Client: My target is a CopC domain-containing protein from Rhizobium, possibly just one domain of it, and I have an 89-residue minibinder against it.

The target sequence is MKSAAPADKSTVTGSPSELDLTFTESLNLKFSGVKLTGPDKTAVKLGDPGLTRNDKVLIVPVSSPLGSGTYTVEWHVLSTDGHKTNGSYTFTVKP

The starting binder is GNEEVVSFILIASKDPTFKEFEKIIEELLKLLKEYGGKYKSGEFLKSEISGDLAFVVFASFKKKKVKEVKKMVRKFAKENGLEVNIAEN

The predicted pose of the binder on its target:
């Protein structure tokens, strides 16, 4: 993963409307995904993922406003070059 | 040197069971070997969202064979109703 918005270990004011994960290679959407865990360690339901910018950016809608706290993003992707990668990062929401 | 690693992702979006898909992939692997392919790795995947099946294979070929192999794999995928992604690594 090249970058994310919200960024790893960042703090944002107010709930983001989406998670944007940017990669160096094009992705296969069907075999890629994101999970979001809230500060209470429960899963946060996300909208359907999509791709943009030559299939290098994984876009995941945040369907309901996030409350304050630290969120964990877990991602897994299949690039169109056949490589599988996974990782995790965090961001914090404050009022 | 004179060899290149190529990846192929074959995707089945409907119809074949895993058993049927596995048989199709066995045929593909035989064809890759006939074209002089040296097997590096292969993996079956299943989409958690759609249930679609994929097979990802890495194999090396002499550089002068690569164009011909890509053409064969695209034809193979079409004949079997599969999507395909091909890349040089």

Where do the two meet?

Consultant: The target's site includes strand residues Leu78, Ser79 and Gly82 to Lys84, with loop residues Asn28 to Ser32, Pro49, Thr80 and Asp81. The binder faces it mainly with its four strands. All the structures and effects on binding here come from calculation, not from measurement. Each variant is compared with the reference, the best design so far.

Client: What happens if I mutate the binder's Ser47 to Met?

Consultant: That is predicted to weaken binding. Ser47, on strand 2, touches the target's Phe31 and hydrogen-bonds to the backbone of its Lys30. Methionine keeps the Phe31 contact but has no hydroxyl for that bond. The binder's Ser13 gains a hydrogen bond to Lys30, but its Asp52 loses a salt bridge there, and its Glu43 and Leu45 stop resting against the target's Lys84 and Leu78, respectively. The longer side chain probably unsettles the fit.

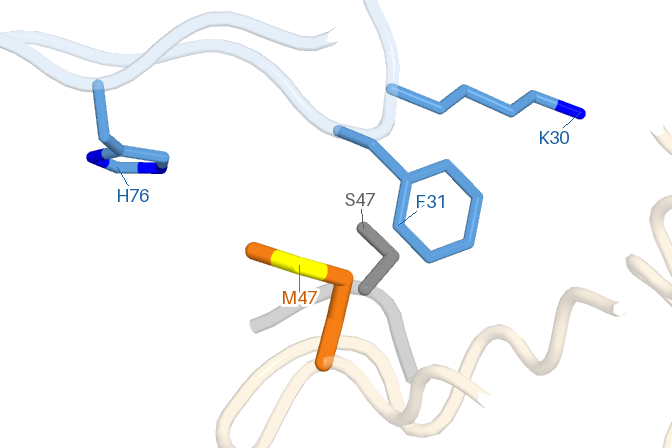
Ser47 to Met beside the target's Lys30, Phe31 and His76, with the old side chain gray, the new one orange and target residues blue. These views use one predicted model apiece and draw its polar contacts as dashes; the text follows the consensus of the predictions, so the two can differ.

Client: And Leu45 to Phe, on the same strand?

Consultant: Computed binding goes down sharply. The binder's Leu45 nestles against the target's Phe31, Leu78 and Lys84. With phenylalanine, the complex cannot be modelled reliably, so I can't describe new contacts. A rigid ring may be too bulky for that space.

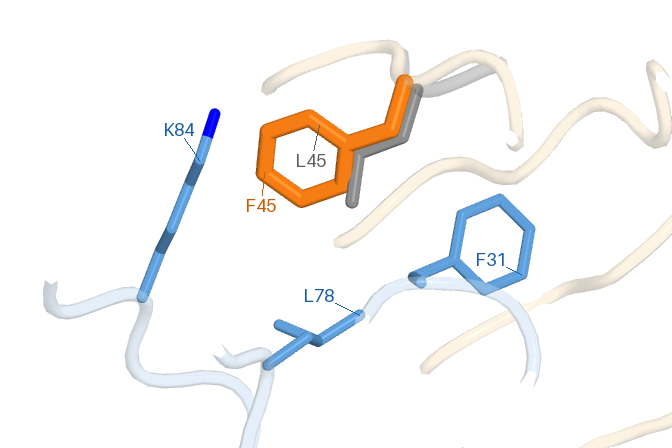
Leu45 to Phe, with the target's Phe31, Leu78 and Lys84.

Client: How does Phe58 to His fare?

Consultant: The modelled interaction gets weaker. The binder's Phe58, on strand 3, lies against the target's Gly82 and His83. Histidine keeps both contacts and adds a hydrogen bond to the Gly82 backbone. My inference is that this bond doesn't make up for losing a larger, less polar ring.

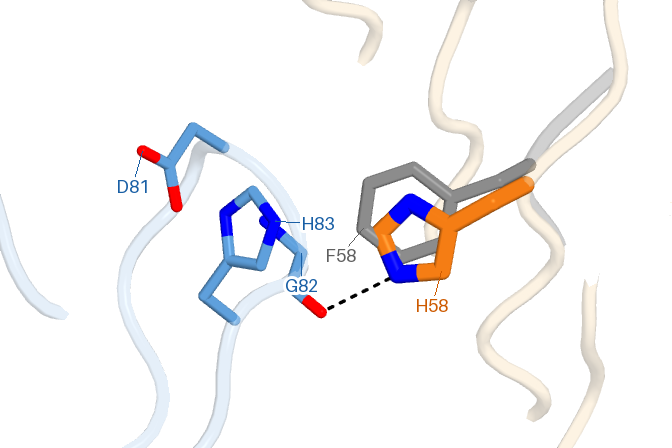
Phe58 to His near the target's Asp81, Gly82 and His83.

Client: What about Phe58 to Val?

Consultant: It is predicted to diminish binding greatly, and the binder's placement becomes uncertain. Valine is hydrophobic but probably too short to cover the target's Gly82 and His83. Together with the histidine result, this suggests a preference for a broad, nonpolar ring.

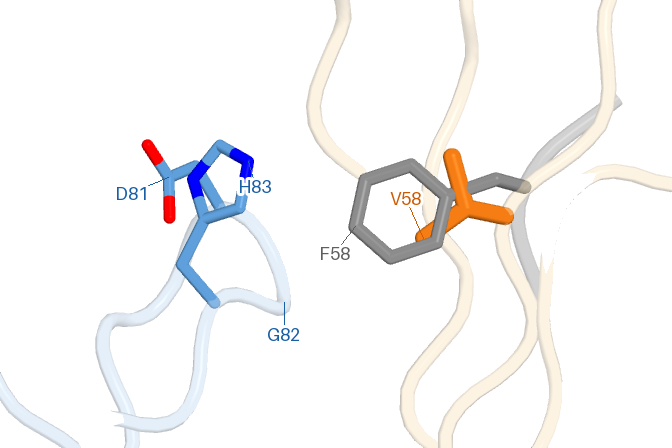
Phe58 to Val, with the target's Asp81, Gly82 and His83.

Client: Suppose I combine Leu53 to Asn with Asn89 to Gln.

Consultant: The pair is predicted to strengthen binding, and this variant becomes the reference. Binder position 53, on strand 3, only grazes the target's Phe31 with either side chain. At the binder's C-terminus, Gln89 hydrogen-bonds to the backbone of the target's Asp81, as Asn89 does. Glutamine's extra length might ease that bond, but the contacts don't explain the gain, and neither mutation can be credited alone.

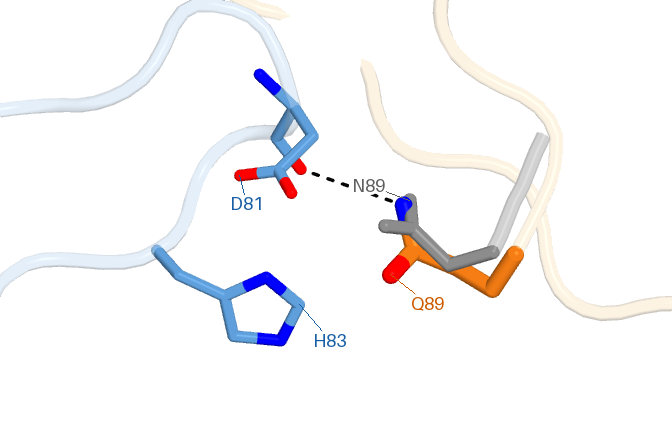
Asn89 to Gln beside the target's Asp81 and His83.

Client: With those carried forward, what about Glu83 to Leu plus Ala87 to Leu?

Consultant: They are predicted to be very damaging. Both sit on the binder's strand 4. Glu83 forms a salt bridge with the target's Lys30, whereas uncharged leucine finds no lasting contact. Leu87 touches the target's Asp81 as alanine does, and the binder's Asn85 gains a hydrogen bond to the backbone of the target's Thr80. The lost charge pair is a plausible cause, though crowding at position 87 could also contribute.

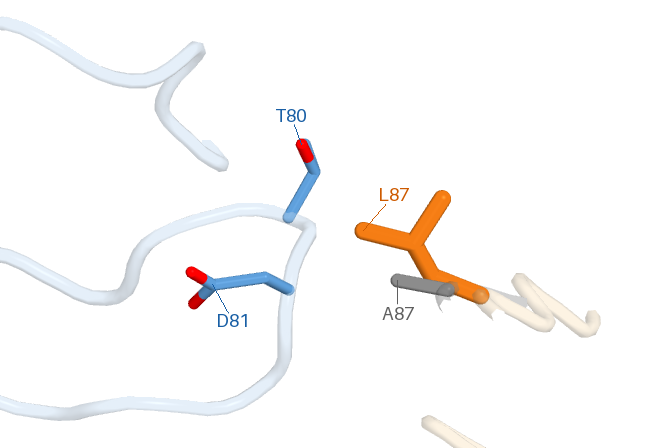
Ala87 to Leu near the target's Thr80 and Asp81.

Client: What does Asn85 to Ile do?

Consultant: It is predicted to boost binding, so Ile85 joins Asn53 and Gln89 in the reference. Old and new side chains both rest against the target's Thr80. Isoleucine may offer a better nonpolar match for threonine's methyl group, and its branched shape generally suits a strand.

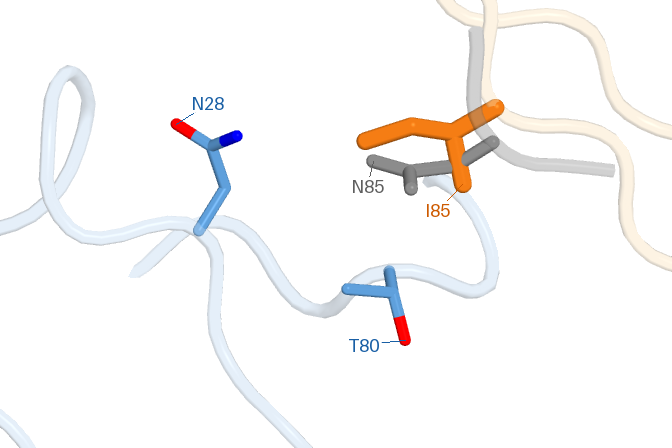
Asn85 to Ile, with the target's Asn28 and Thr80.

Client: Back on strand 2, how about Leu45 to Trp?

Consultant: The modelled interaction gets much weaker. Tryptophan touches the same target residues as leucine, Phe31, Leu78 and Lys84, so the contacts alone don't account for it. Since phenylalanine also fares badly, I infer that this spot accommodates leucine more easily than an aromatic ring.

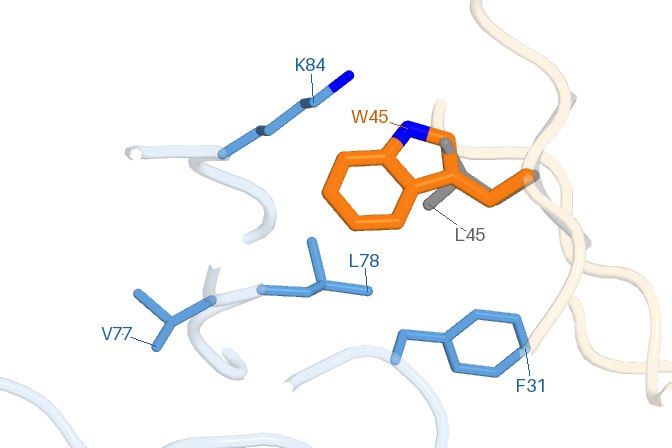
Leu45 to Trp among the target's Phe31, Val77, Leu78 and Lys84.

Client: And Val56 to Ser together with Ile85 to Tyr?

Consultant: Computed binding drops steeply. The binder's Val56, on strand 3, sits against the target's Leu78 and Gly82, while the smaller, polar serine loses Leu78 and scarcely reaches Gly82. Tyr85 still meets the target's Thr80, as isoleucine does. Lost hydrophobic contact at position 56 is a likely cause, but tyrosine's bulk may share the blame.

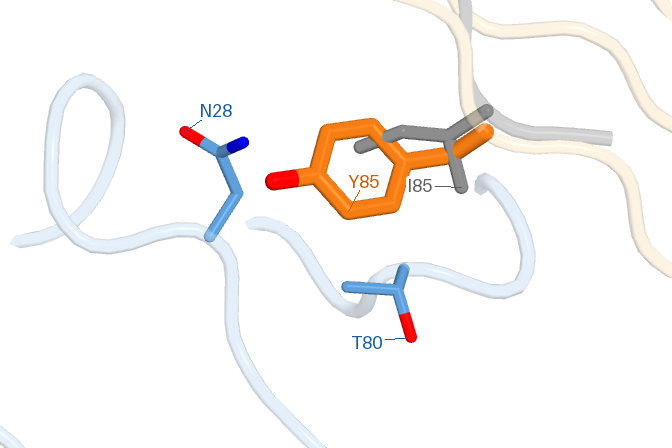
Ile85 to Tyr beside the target's Asn28 and Thr80.

Client: What is the effect of Thr17 to Ser?

Consultant: It is predicted to be tolerated, with no real gain, so the reference keeps threonine. Neither side chain in this binder loop has a persistent contact with the target, which probably explains why the methyl group is dispensable.

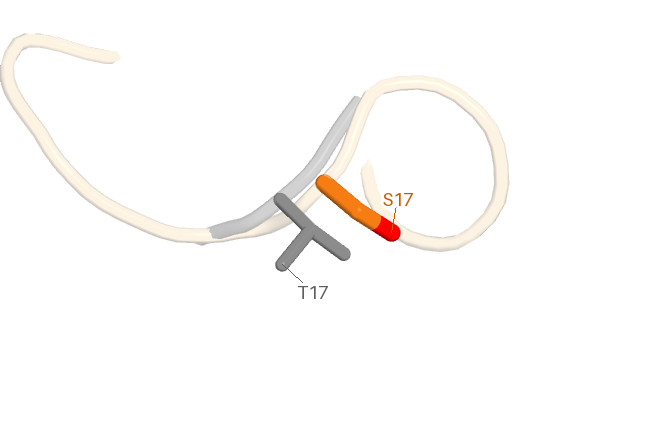
Thr17 to Ser, with no target residue near enough to draw.

Client: And Glu3 to His?

Consultant: Computed binding stays about level, and Glu3 remains. This position on the binder's strand 1 doesn't engage the target with either residue, so removing its negative charge breaks no pairing across the interface.

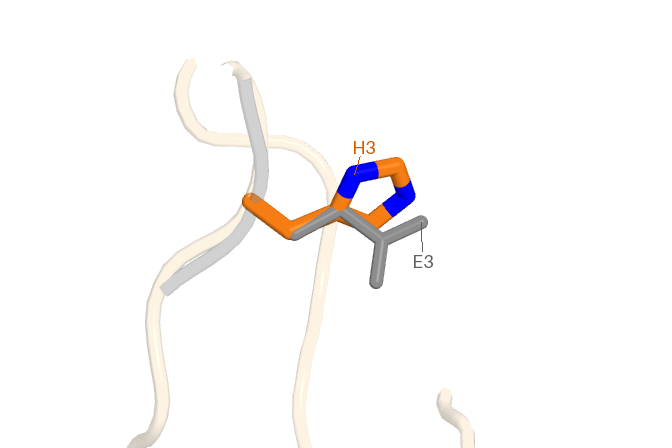
Glu3 to His, with no target residue in drawing range.

Client: How about Lys38 to Glu with Ser50 to Thr?

Consultant: The modelled interaction is essentially unchanged, and neither mutation is kept. Binder position 38, on strand 2, holds no steady partner in the target with either charge. In a binder loop, serine and threonine at position 50 both just brush the target's Lys30.

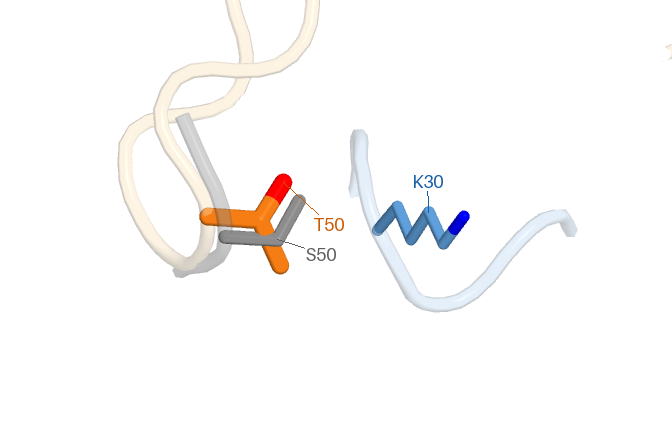
Ser50 to Thr near the target's Lys30.

Client: What if I pair Ile11 to Arg with Glu83 to Leu?

Consultant: That is predicted to weaken binding severely, and no trustworthy arrangement of the complex emerges. In the reference, Ile11 on the binder's strand 1 leans on the target's Phe31, and Glu83 pairs with the target's Lys30. The variant adds a positive charge near that lysine while removing a negative one, which may repel it. Both variants containing Leu83 do badly, but neither isolates it.

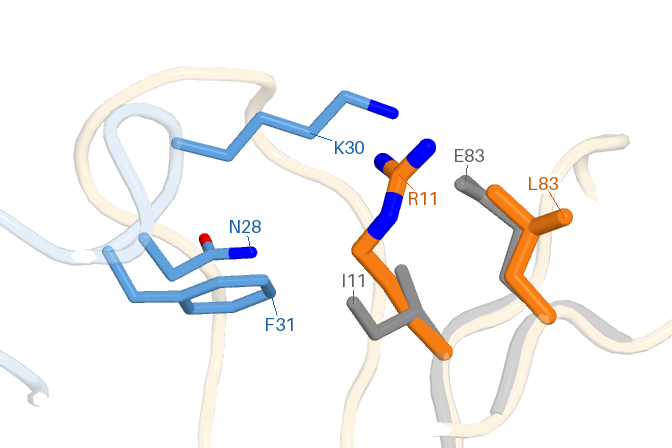
Ile11 to Arg and Glu83 to Leu, laid onto the earlier design's pose, with the target's Asn28, Lys30 and Phe31.

Client: What comes of Gly81 to Asn in the binder?

Consultant: Computed binding hardly moves, so glycine stays. This loop position makes no sustained contact with the target before or after, and it appears to have room for a side chain.

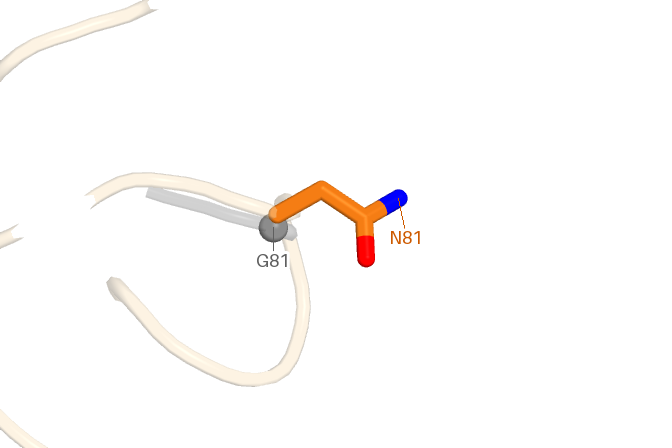
Gly81 to Asn, with no target residue close enough to show.

Client: And Asn53 to Tyr?

Consultant: It is predicted to be neutral, and the reference retains asparagine. Tyrosine only skims the target's Phe31, as asparagine and leucine do. This binder position seems undemanding, which hints, without proving it, that Gln89 matters more in the earlier pair.

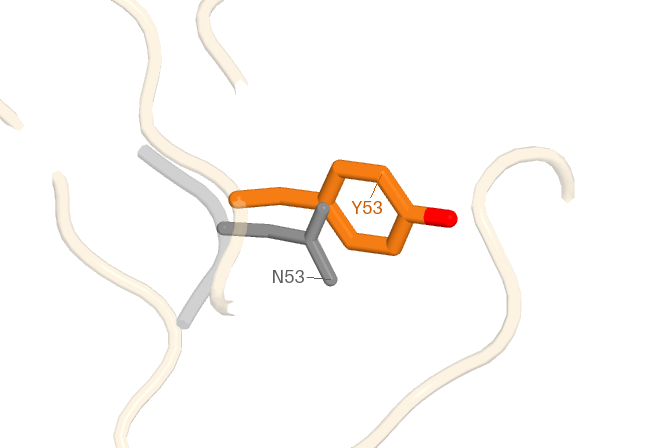
Asn53 to Tyr, with no target residue drawn nearby.

Client: What about Ile9 to Tyr with Glu43 to Lys?

Consultant: Computed binding falls a long way, and the model cannot place the binder with confidence. In the reference, Ile9 on strand 1 fits against the target's Leu78, Thr80 and Gly82, while Glu43 on strand 2 lies along the target's Lys84 and forms a salt bridge with it. Tyrosine could crowd the first patch, and lysine would face a like charge. Either or both may be responsible.

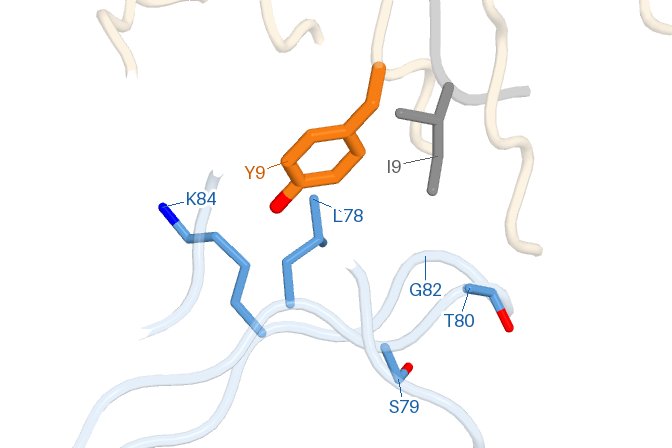
Ile9 to Tyr, with the target's Leu78, Ser79, Thr80, Gly82 and Lys84.

Client: Which design is best overall?

Consultant: The one carrying Leu53 to Asn, Asn85 to Ile and Asn89 to Gln. It is predicted to bind far more strongly than the starting design, and its interface is modelled with confidence.

Its sequence is GNEEVVSFILIASKDPTFKEFEKIIEELLKLLKEYGGKYKSGEFLKSEISGDNAFVVFASFKKKKVKEVKKMVRKFAKENGLEVIIAEQ

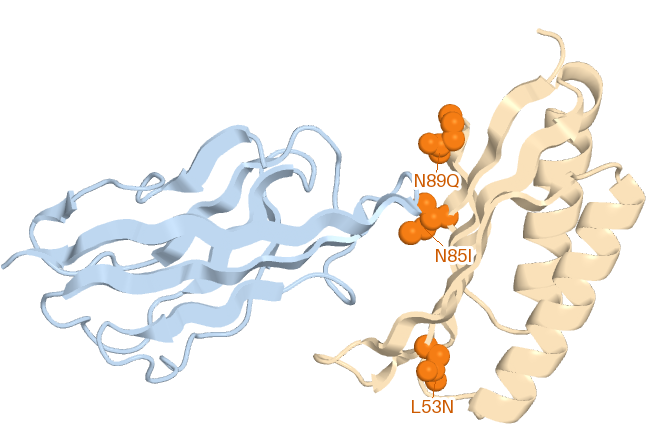
The final complex, with the target pale blue, the binder pale orange and side chains that differ from the start as orange spheres.

Client: So what does this target want from a binder?

Consultant: The predictions favor compact hydrophobic side chains, the binder's Ile9, Ile11, Leu45, Ala54 and Val56, over the target's Phe31, Leu78 and Gly82. They also favor Ile85 against the target's Thr80, and a nonpolar ring, Phe58, over its Gly82 and His83.

Around that core, the preferred design answers the target's lysines with acids: Asp52 and Glu83 for Lys30, and Glu43 for Lys84. Polar binder residues hydrogen-bond to the target's backbone, Ser47 at Lys30, and Ser7 and Gln89 at Asp81, which Ala87 also touches.

The predictions argue against aromatic rings at binder position 45, methionine at 47, and smaller or more polar residues at 58. Less certainly, since these mutations come in pairs, they discourage losing the acids at 43 and 83, enlarging 9, 85 or 87, or putting charged or polar residues at 11 and 56.